Interviewer: The target is histidine ammonia-lyase from Pseudomonas, possibly just one domain: MSRKLESVLAIEILVGCQALDFHEVGKASSATRALYELVRSRVPVANEDRAFYADIVAVTEQLREGEVLAVIDRVLANL

The starting design is an 80-residue minibinder: MSEEEFIEYFKEVYESADDDEDDDDLIARIFGSPVAADQFKSPEMAEKGVVFASLFAYAMKKGLSLEEAEEIARKIYYAN

Modelled complex:
């Protein structure tokens, strides 16, 4: 996977998690909550400062290290 | 926004992304997009954003097509 694609995906995931903070994440599906909690294990609930760059790096690492993939594998196994 | 509209948006961002594009500019494009605005308006759209982006990453790592990723996303999203 290219580094640019990884960055795009990491930013899209972060946007979704930020949007869920404006909503009620507890009403989200189990798959969504699992992914949200994975992100929040490294990225605390939204900040408006330069923390976004660090947040994107953390999510990119979660993508590269297969943490996101492991959550998806678990979700698919439980279907 | 529909699932198909989100997938089309994602493809356009990926295809238009320049390797020379500054990360700050990319962040601004994605966070300022109409798609992001829909996610902040709708919890359903926010969920789709998280799930579909994660599944695209999954599909790319597994060597799946984008069509296969979309099918998996529909299975996960509608399984609840």
């Amino acid at each position: 996977m290219s580094r640019k694609l990884e960055s795009v995906l990491a930013i899209e995931i972060l946007v979704g998690c930020q949007a869920l903070d404006f909503h009620e994440v507890g009403k989200a599906s189990s798959a969504t909550r699992a992914l949200y909690e994975l992100v929040r294990s490294r990225v605390p609930v939204a900040n408006e400062d330069r923390a976004f760059y660090a947040d994107i790096v953390a999510v990119t690492e979660q993508l590269r290290e297969g943490e996101v993939l492991a959550v998806i594998d678990r979700v698919l196994a439980n279907l | 926004m529909s699932e198909e509209e989100f997938i089309e948006y994602f493809k356009e961002v990926y295809e238009s992304a320049d390797d020379d594009e500054d990360d700050d500019d990319l962040i601004a494009r994605i966070f300022g997009s109409p798609v992001a605005a829909d996610q902040f308006k709708s919890p359903e759209m926010a969920e789709k954003g998280v799930v579909f982006a994660s599944l695209f990453a999954y599909a790319m790592k597994k060597g799946l097509s984008l069509e296969e990723a979309e099918e998996i996303a529909r299975k996960i999203y509608y399984a609840n």

Where do they meet?

Designer: On a mostly helical surface. Binder helix 1 lies against target L5, V8 and E12, helix 2 covers a hydrophobic patch around target I11, and helix 3 reaches target F22. Helices 4 and 5 extend across target T32, L35, I72 and L76. All structures and binding effects here are computed, not measured.

Interviewer: Suppose the binder takes Y9N+P43F. What happens?

Designer: Predicted binding weakens sharply. In helix 1, N9 loses tyrosine's hydrogen bond and packing with target E12. In helix 4, F43 keeps target H23 and adds L20, K27 and A28, while some hydrophobic contacts elsewhere disappear. Neither substitution can be blamed alone.

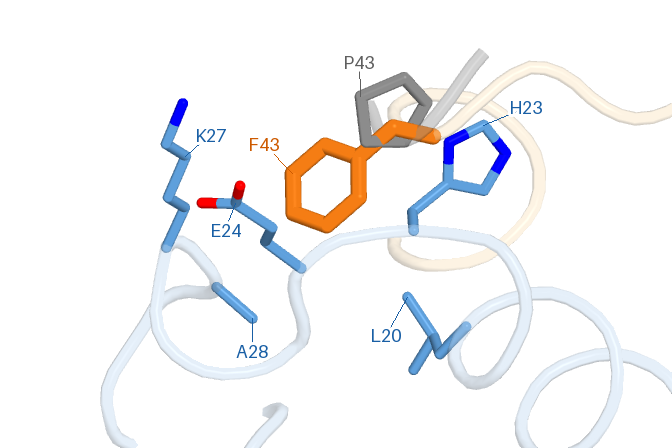
P43F, with the old side chain gray, the new one orange, and target L20, H23, E24, K27 and A28 blue. Only one of the repeated predictions is pictured each time, with dashes for its possible hydrogen bonds; the text goes by what most predictions agree on, which may be fewer bonds.

Interviewer: How would Y9P+V13F fare against the incumbent, our best design so far?

Designer: Likely on par, so the starting design stays. P9 also gives up target E12, and F13 only grazes target V8, where valine packs. This suggests Y9's contact is dispensable.

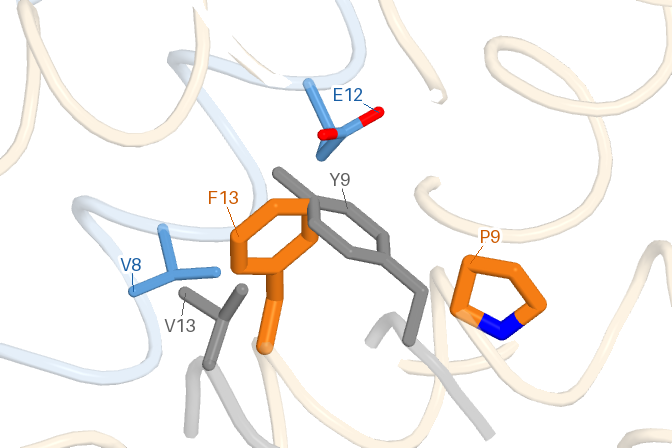
Y9P+V13F beside target V8 and E12.

Interviewer: Does V13R+M60K gain or lose affinity?

Designer: It is predicted to gain, and becomes the incumbent. R13 trades valine's packing on target V8 for a salt bridge with target E12. In helix 4, K60 keeps target L5 but leaves M1. The new charge pair is a plausible cause, though the substitutions arrive together.

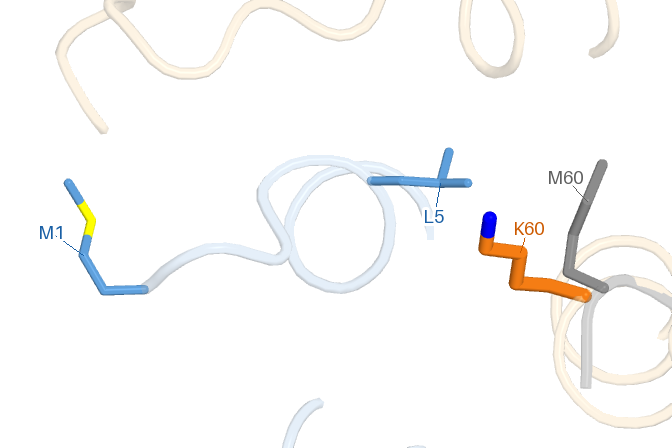
M60K beside target M1 and L5.

Interviewer: Is F40Y+V50L a stronger binder?

Designer: No, it is expected to bind about as well, and isn't kept. Y40 preserves the ring's packing on target Q18, A19 and F22, adding a hydrogen bond to Q18. In helix 4, the larger L50 exchanges target G16 for I13 and Y36.

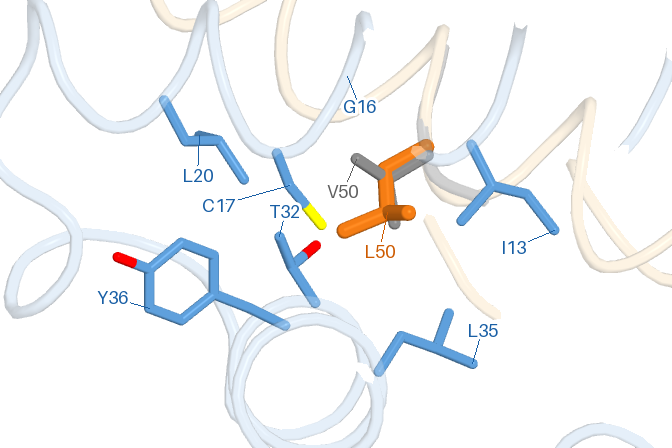
V50L among target I13, G16, C17, L35 and Y36.

Interviewer: Suppose we introduce I30R+K62R?

Designer: Predicted binding weakens. In helix 2, R30 loses isoleucine's contacts with target V8, I11 and E12, and binder R13 loses its salt bridge. R62 pairs with target D73 just as lysine does, so I suspect the cost lies in replacing a hydrophobic side chain with a charged one.

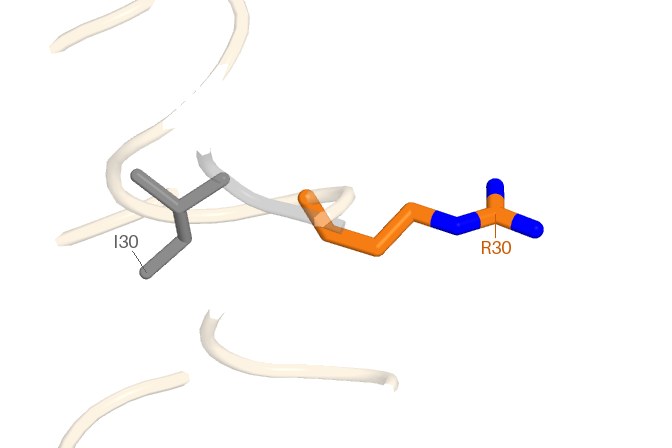
I30R, with the old binder laid onto the new pose.

Interviewer: Were the binder to carry I30L+A46N, how would it fare?

Designer: Likely worse than the incumbent. L30 touches the same residues as isoleucine. In helix 4, N46 hydrogen-bonds to the backbone of target G16 but loses alanine's contact with target L20. Leucine's shape or asparagine's polarity may fit poorly; the contacts don't settle which.

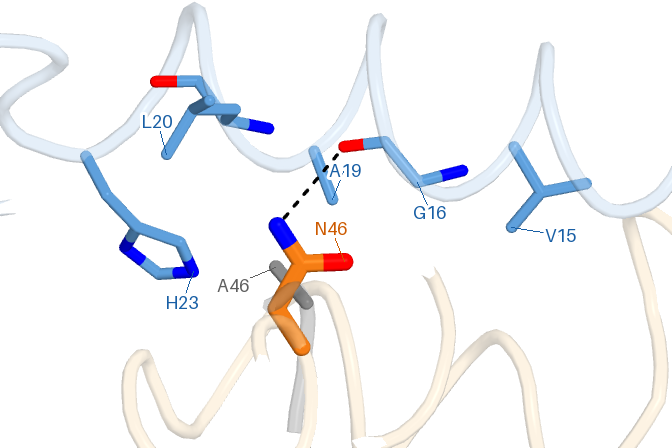
A46N among target G16, A19, L20 and H23.

Interviewer: Assess F10L+D23I: gain or loss?

Designer: A predicted gain in affinity, making this the incumbent. In helix 1, L10 still rests against target E12. In helix 2, I23 replaces aspartate's salt bridge to target K4 with packing on target Y53. Covering an aromatic ring may be worth more than that charge pair, although L10 could also contribute.

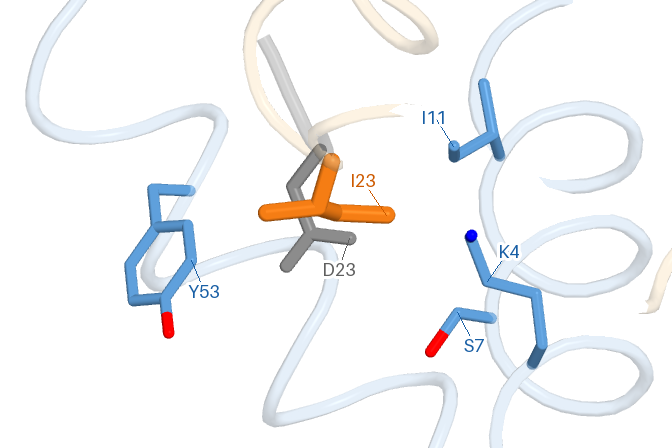
D23I near target K4, S7, I11 and Y53.

Interviewer: Does L55A+Y58R bind more strongly?

Designer: No, modelled binding is similar, and the incumbent stays. In helix 4, the shorter A55 nearly loses target I72. R58 retains target L69 and I72 and turns tyrosine's hydrogen bond with target D73 into a salt bridge. Binder K62 loses its own bridge there, perhaps offsetting any benefit.

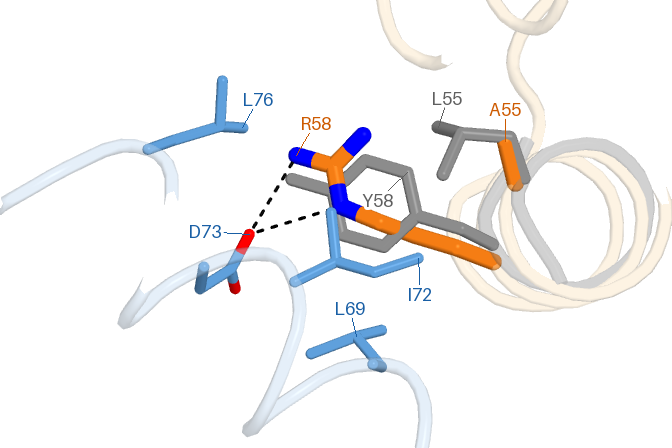
L55A+Y58R beside target L69, I72, D73 and L76.

Interviewer: What would happen with L10D+F31L?

Designer: Binding is predicted to weaken greatly. D10 puts a negative charge beside target E12. In helix 2, F31 spans target I11, L14, V15, Q18 and F52, whereas leucine reaches only F52. Both repulsion and an underfilled patch could contribute.

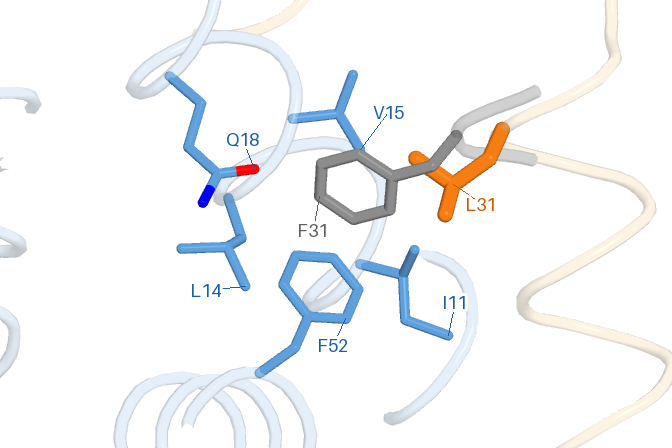
F31L with target I11, L14, V15, Q18 and F52.

Interviewer: How would I23V+D24Y compare with the incumbent?

Designer: Likely level, so it isn't adopted. V23 maintains the packing on target Y53, and Y24 now leans on that ring, which aspartate hardly reaches. Extra coverage there seems to add little.

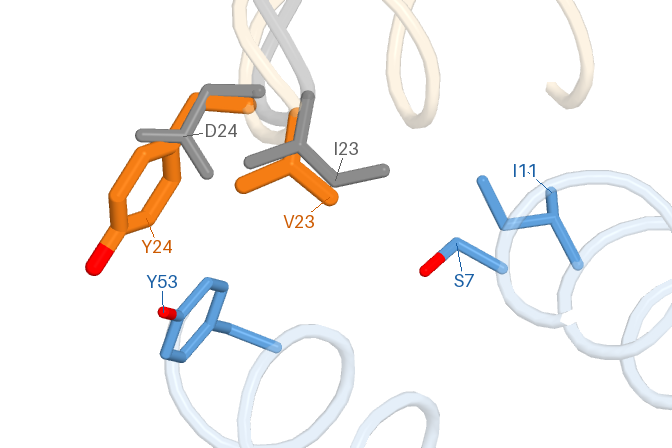
I23V+D24Y near target S7, I11 and Y53.

Interviewer: Is L10P+K61L likely to gain or lose affinity?

Designer: The prediction is a large loss. P10 shifts from target E12 to L9. In helix 4, L61 keeps target M1 and L69 but cannot make lysine's hydrogen bond to the backbone of target R64. That may matter, as may proline's tendency to disrupt helices.

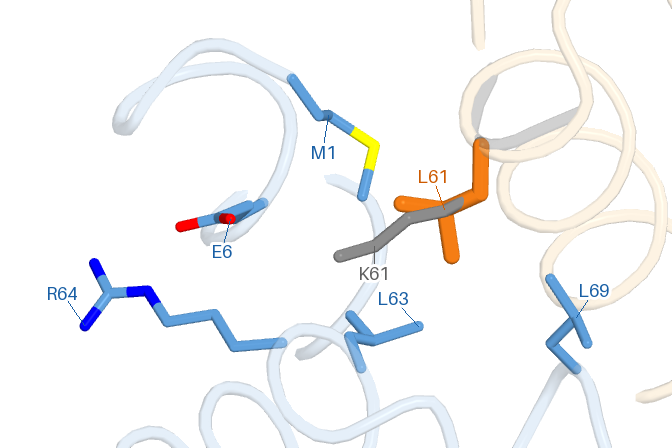
K61L among target M1, E6, L63, R64 and L69.

Interviewer: Is the L26I+F40H variant stronger?

Designer: No, computed binding is about equal, and the incumbent remains. In helix 2, I26 adds target K4 and V8 to I11. H40 loses target Q18 but holds A19, F22 and the backbone hydrogen bond to H23, suggesting another ring can serve here.

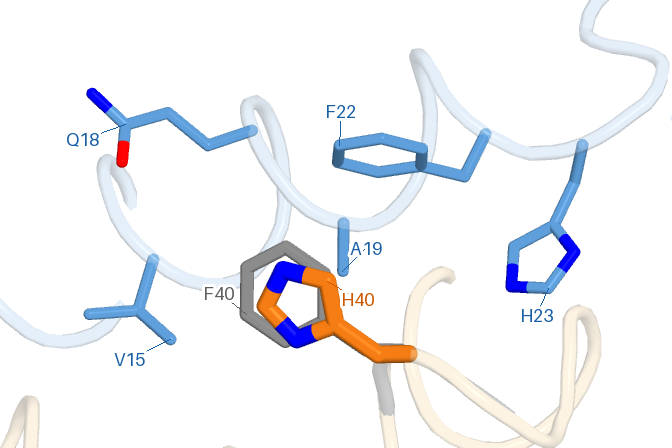
F40H beside target Q18, A19, F22 and H23.

Interviewer: Suppose I23V+K75I goes in?

Designer: Probably little change, so it isn't carried forward. Valine again covers target Y53. In helix 5, I75 only brushes target L79, where lysine packs, so that contact appears to matter little.

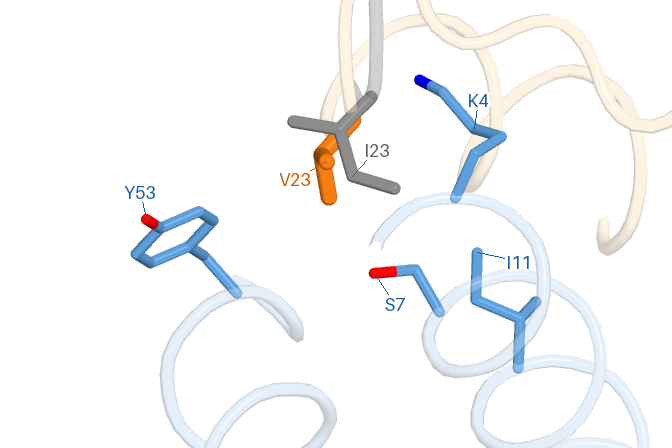
I23V near target K4, S7, I11 and Y53.

Interviewer: How would a binder carrying R13F+E47D fare?

Designer: Likely worse. F13 forfeits the salt bridge to target E12 and scarcely reaches V8. In helix 4, the shorter D47 preserves hydrogen bonds with target S29 and T32, though nearby packing shifts. The missing bridge is the clearer suspect, but isn't isolated.

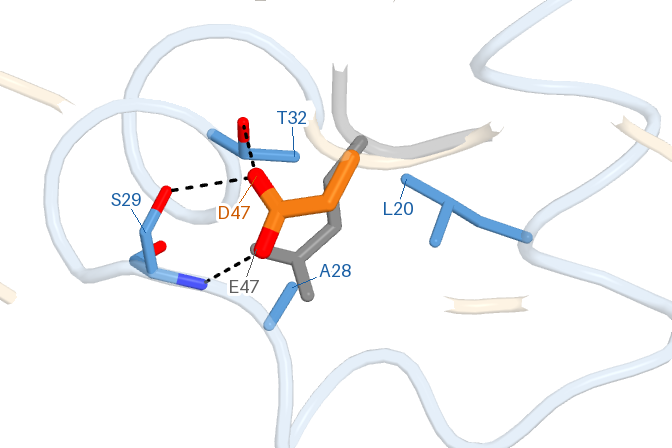
E47D beside target L20, A28, S29 and T32.

Interviewer: Would E21D+A36V gain or lose affinity?

Designer: It is expected to lose. Loop residue D21 keeps the backbone hydrogen bond to target K4, and V36 in helix 3 packs against target V15, which alanine only skims. Yet binder R13's bridge disappears, as do some helix 2 contacts. Perhaps the added bulk displaces them.

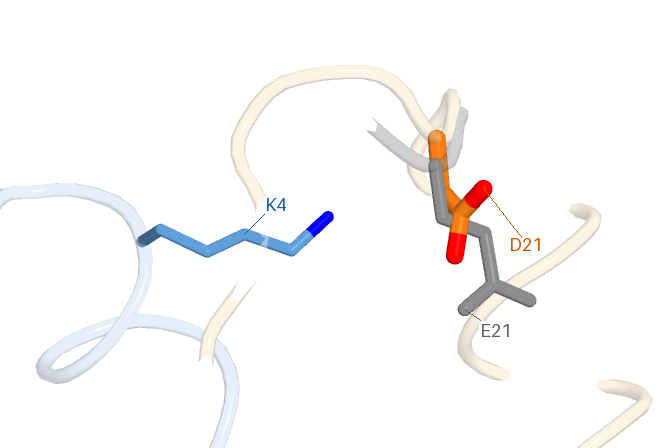
E21D beside target K4.

Interviewer: Is I30F+F40E a stronger binder?

Designer: No, it is predicted to be much weaker. F30 still meets target I11 and E12, but E40 makes no lasting contact, abandoning target Q18, A19, F22 and H23. A carboxylate probably cannot replace a ring here, though F30's bulk may also hurt.

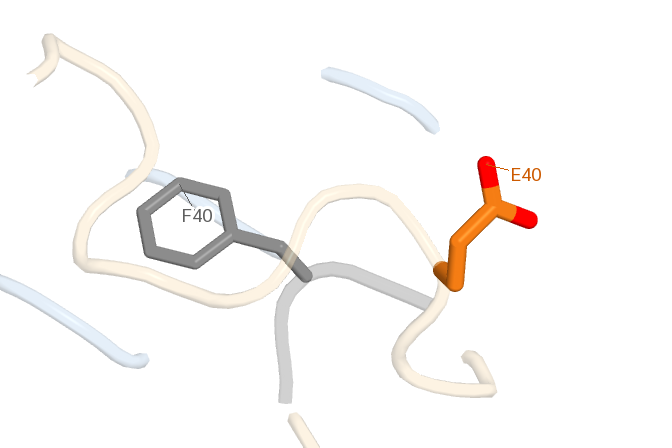
F40E, with the old binder laid onto the new pose.

Interviewer: Suppose we introduce R13V+Y77H?

Designer: Modelled binding weakens. V13 keeps target V8 but cannot pair with E12. In helix 5, H77, like tyrosine, hardly touches target S29 and T32, which points to the lost salt bridge as the likelier cause.

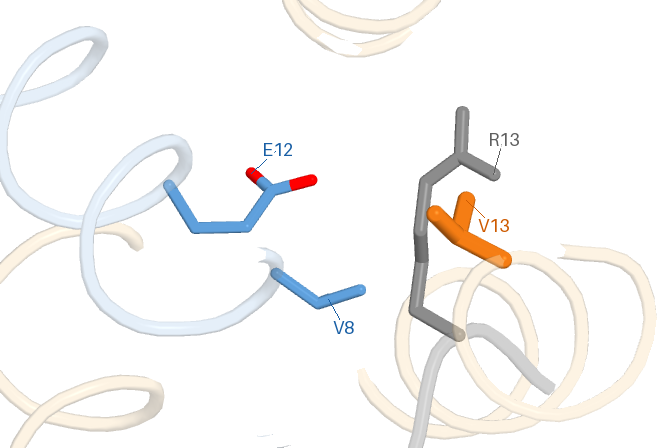
R13V beside target V8 and E12.

Interviewer: Which design comes out best overall?

Designer: The one carrying F10L+V13R+D23I+M60K. Its interface is confidently modelled, and its predicted binding is far better than the starting design's.

Its sequence is: MSEEEFIEYLKERYESADDDEDIDDLIARIFGSPVAADQFKSPEMAEKGVVFASLFAYAKKKGLSLEEAEEIARKIYYAN

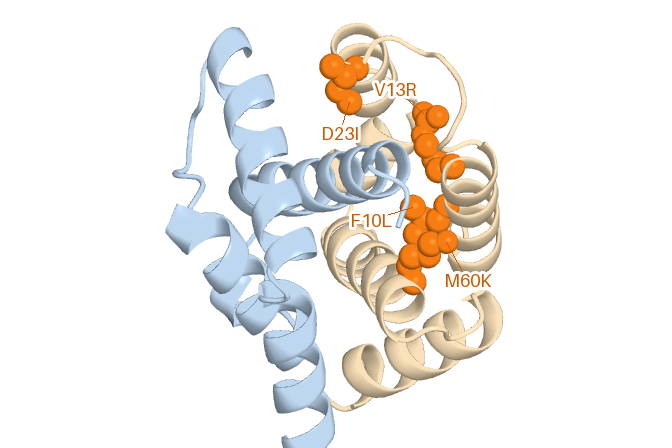
The final complex, with the target pale blue, the binder pale orange and the substituted side chains as orange spheres.

Interviewer: What does this target want from a binder?

Designer: Substitutions come in pairs, so individual roles are inferred. The predictions favor a hydrophobic center: binder I30 and F31 over the target I11 patch, and a ring at binder position 40 against target A19 and F22. They also favor isoleucine or valine at binder position 23 against target Y53, and arginine at 13, with leucine at 10, facing target E12. Along helix 4, the best design keeps a small A46, E47 bonded to target S29 and T32, K61 reaching target R64's backbone, and a positive charge near target D73.

They disfavor acid or proline at binder position 10, charge at 30 or 40, shrinking F31, and new contacts that come at the expense of the salt bridge to target E12.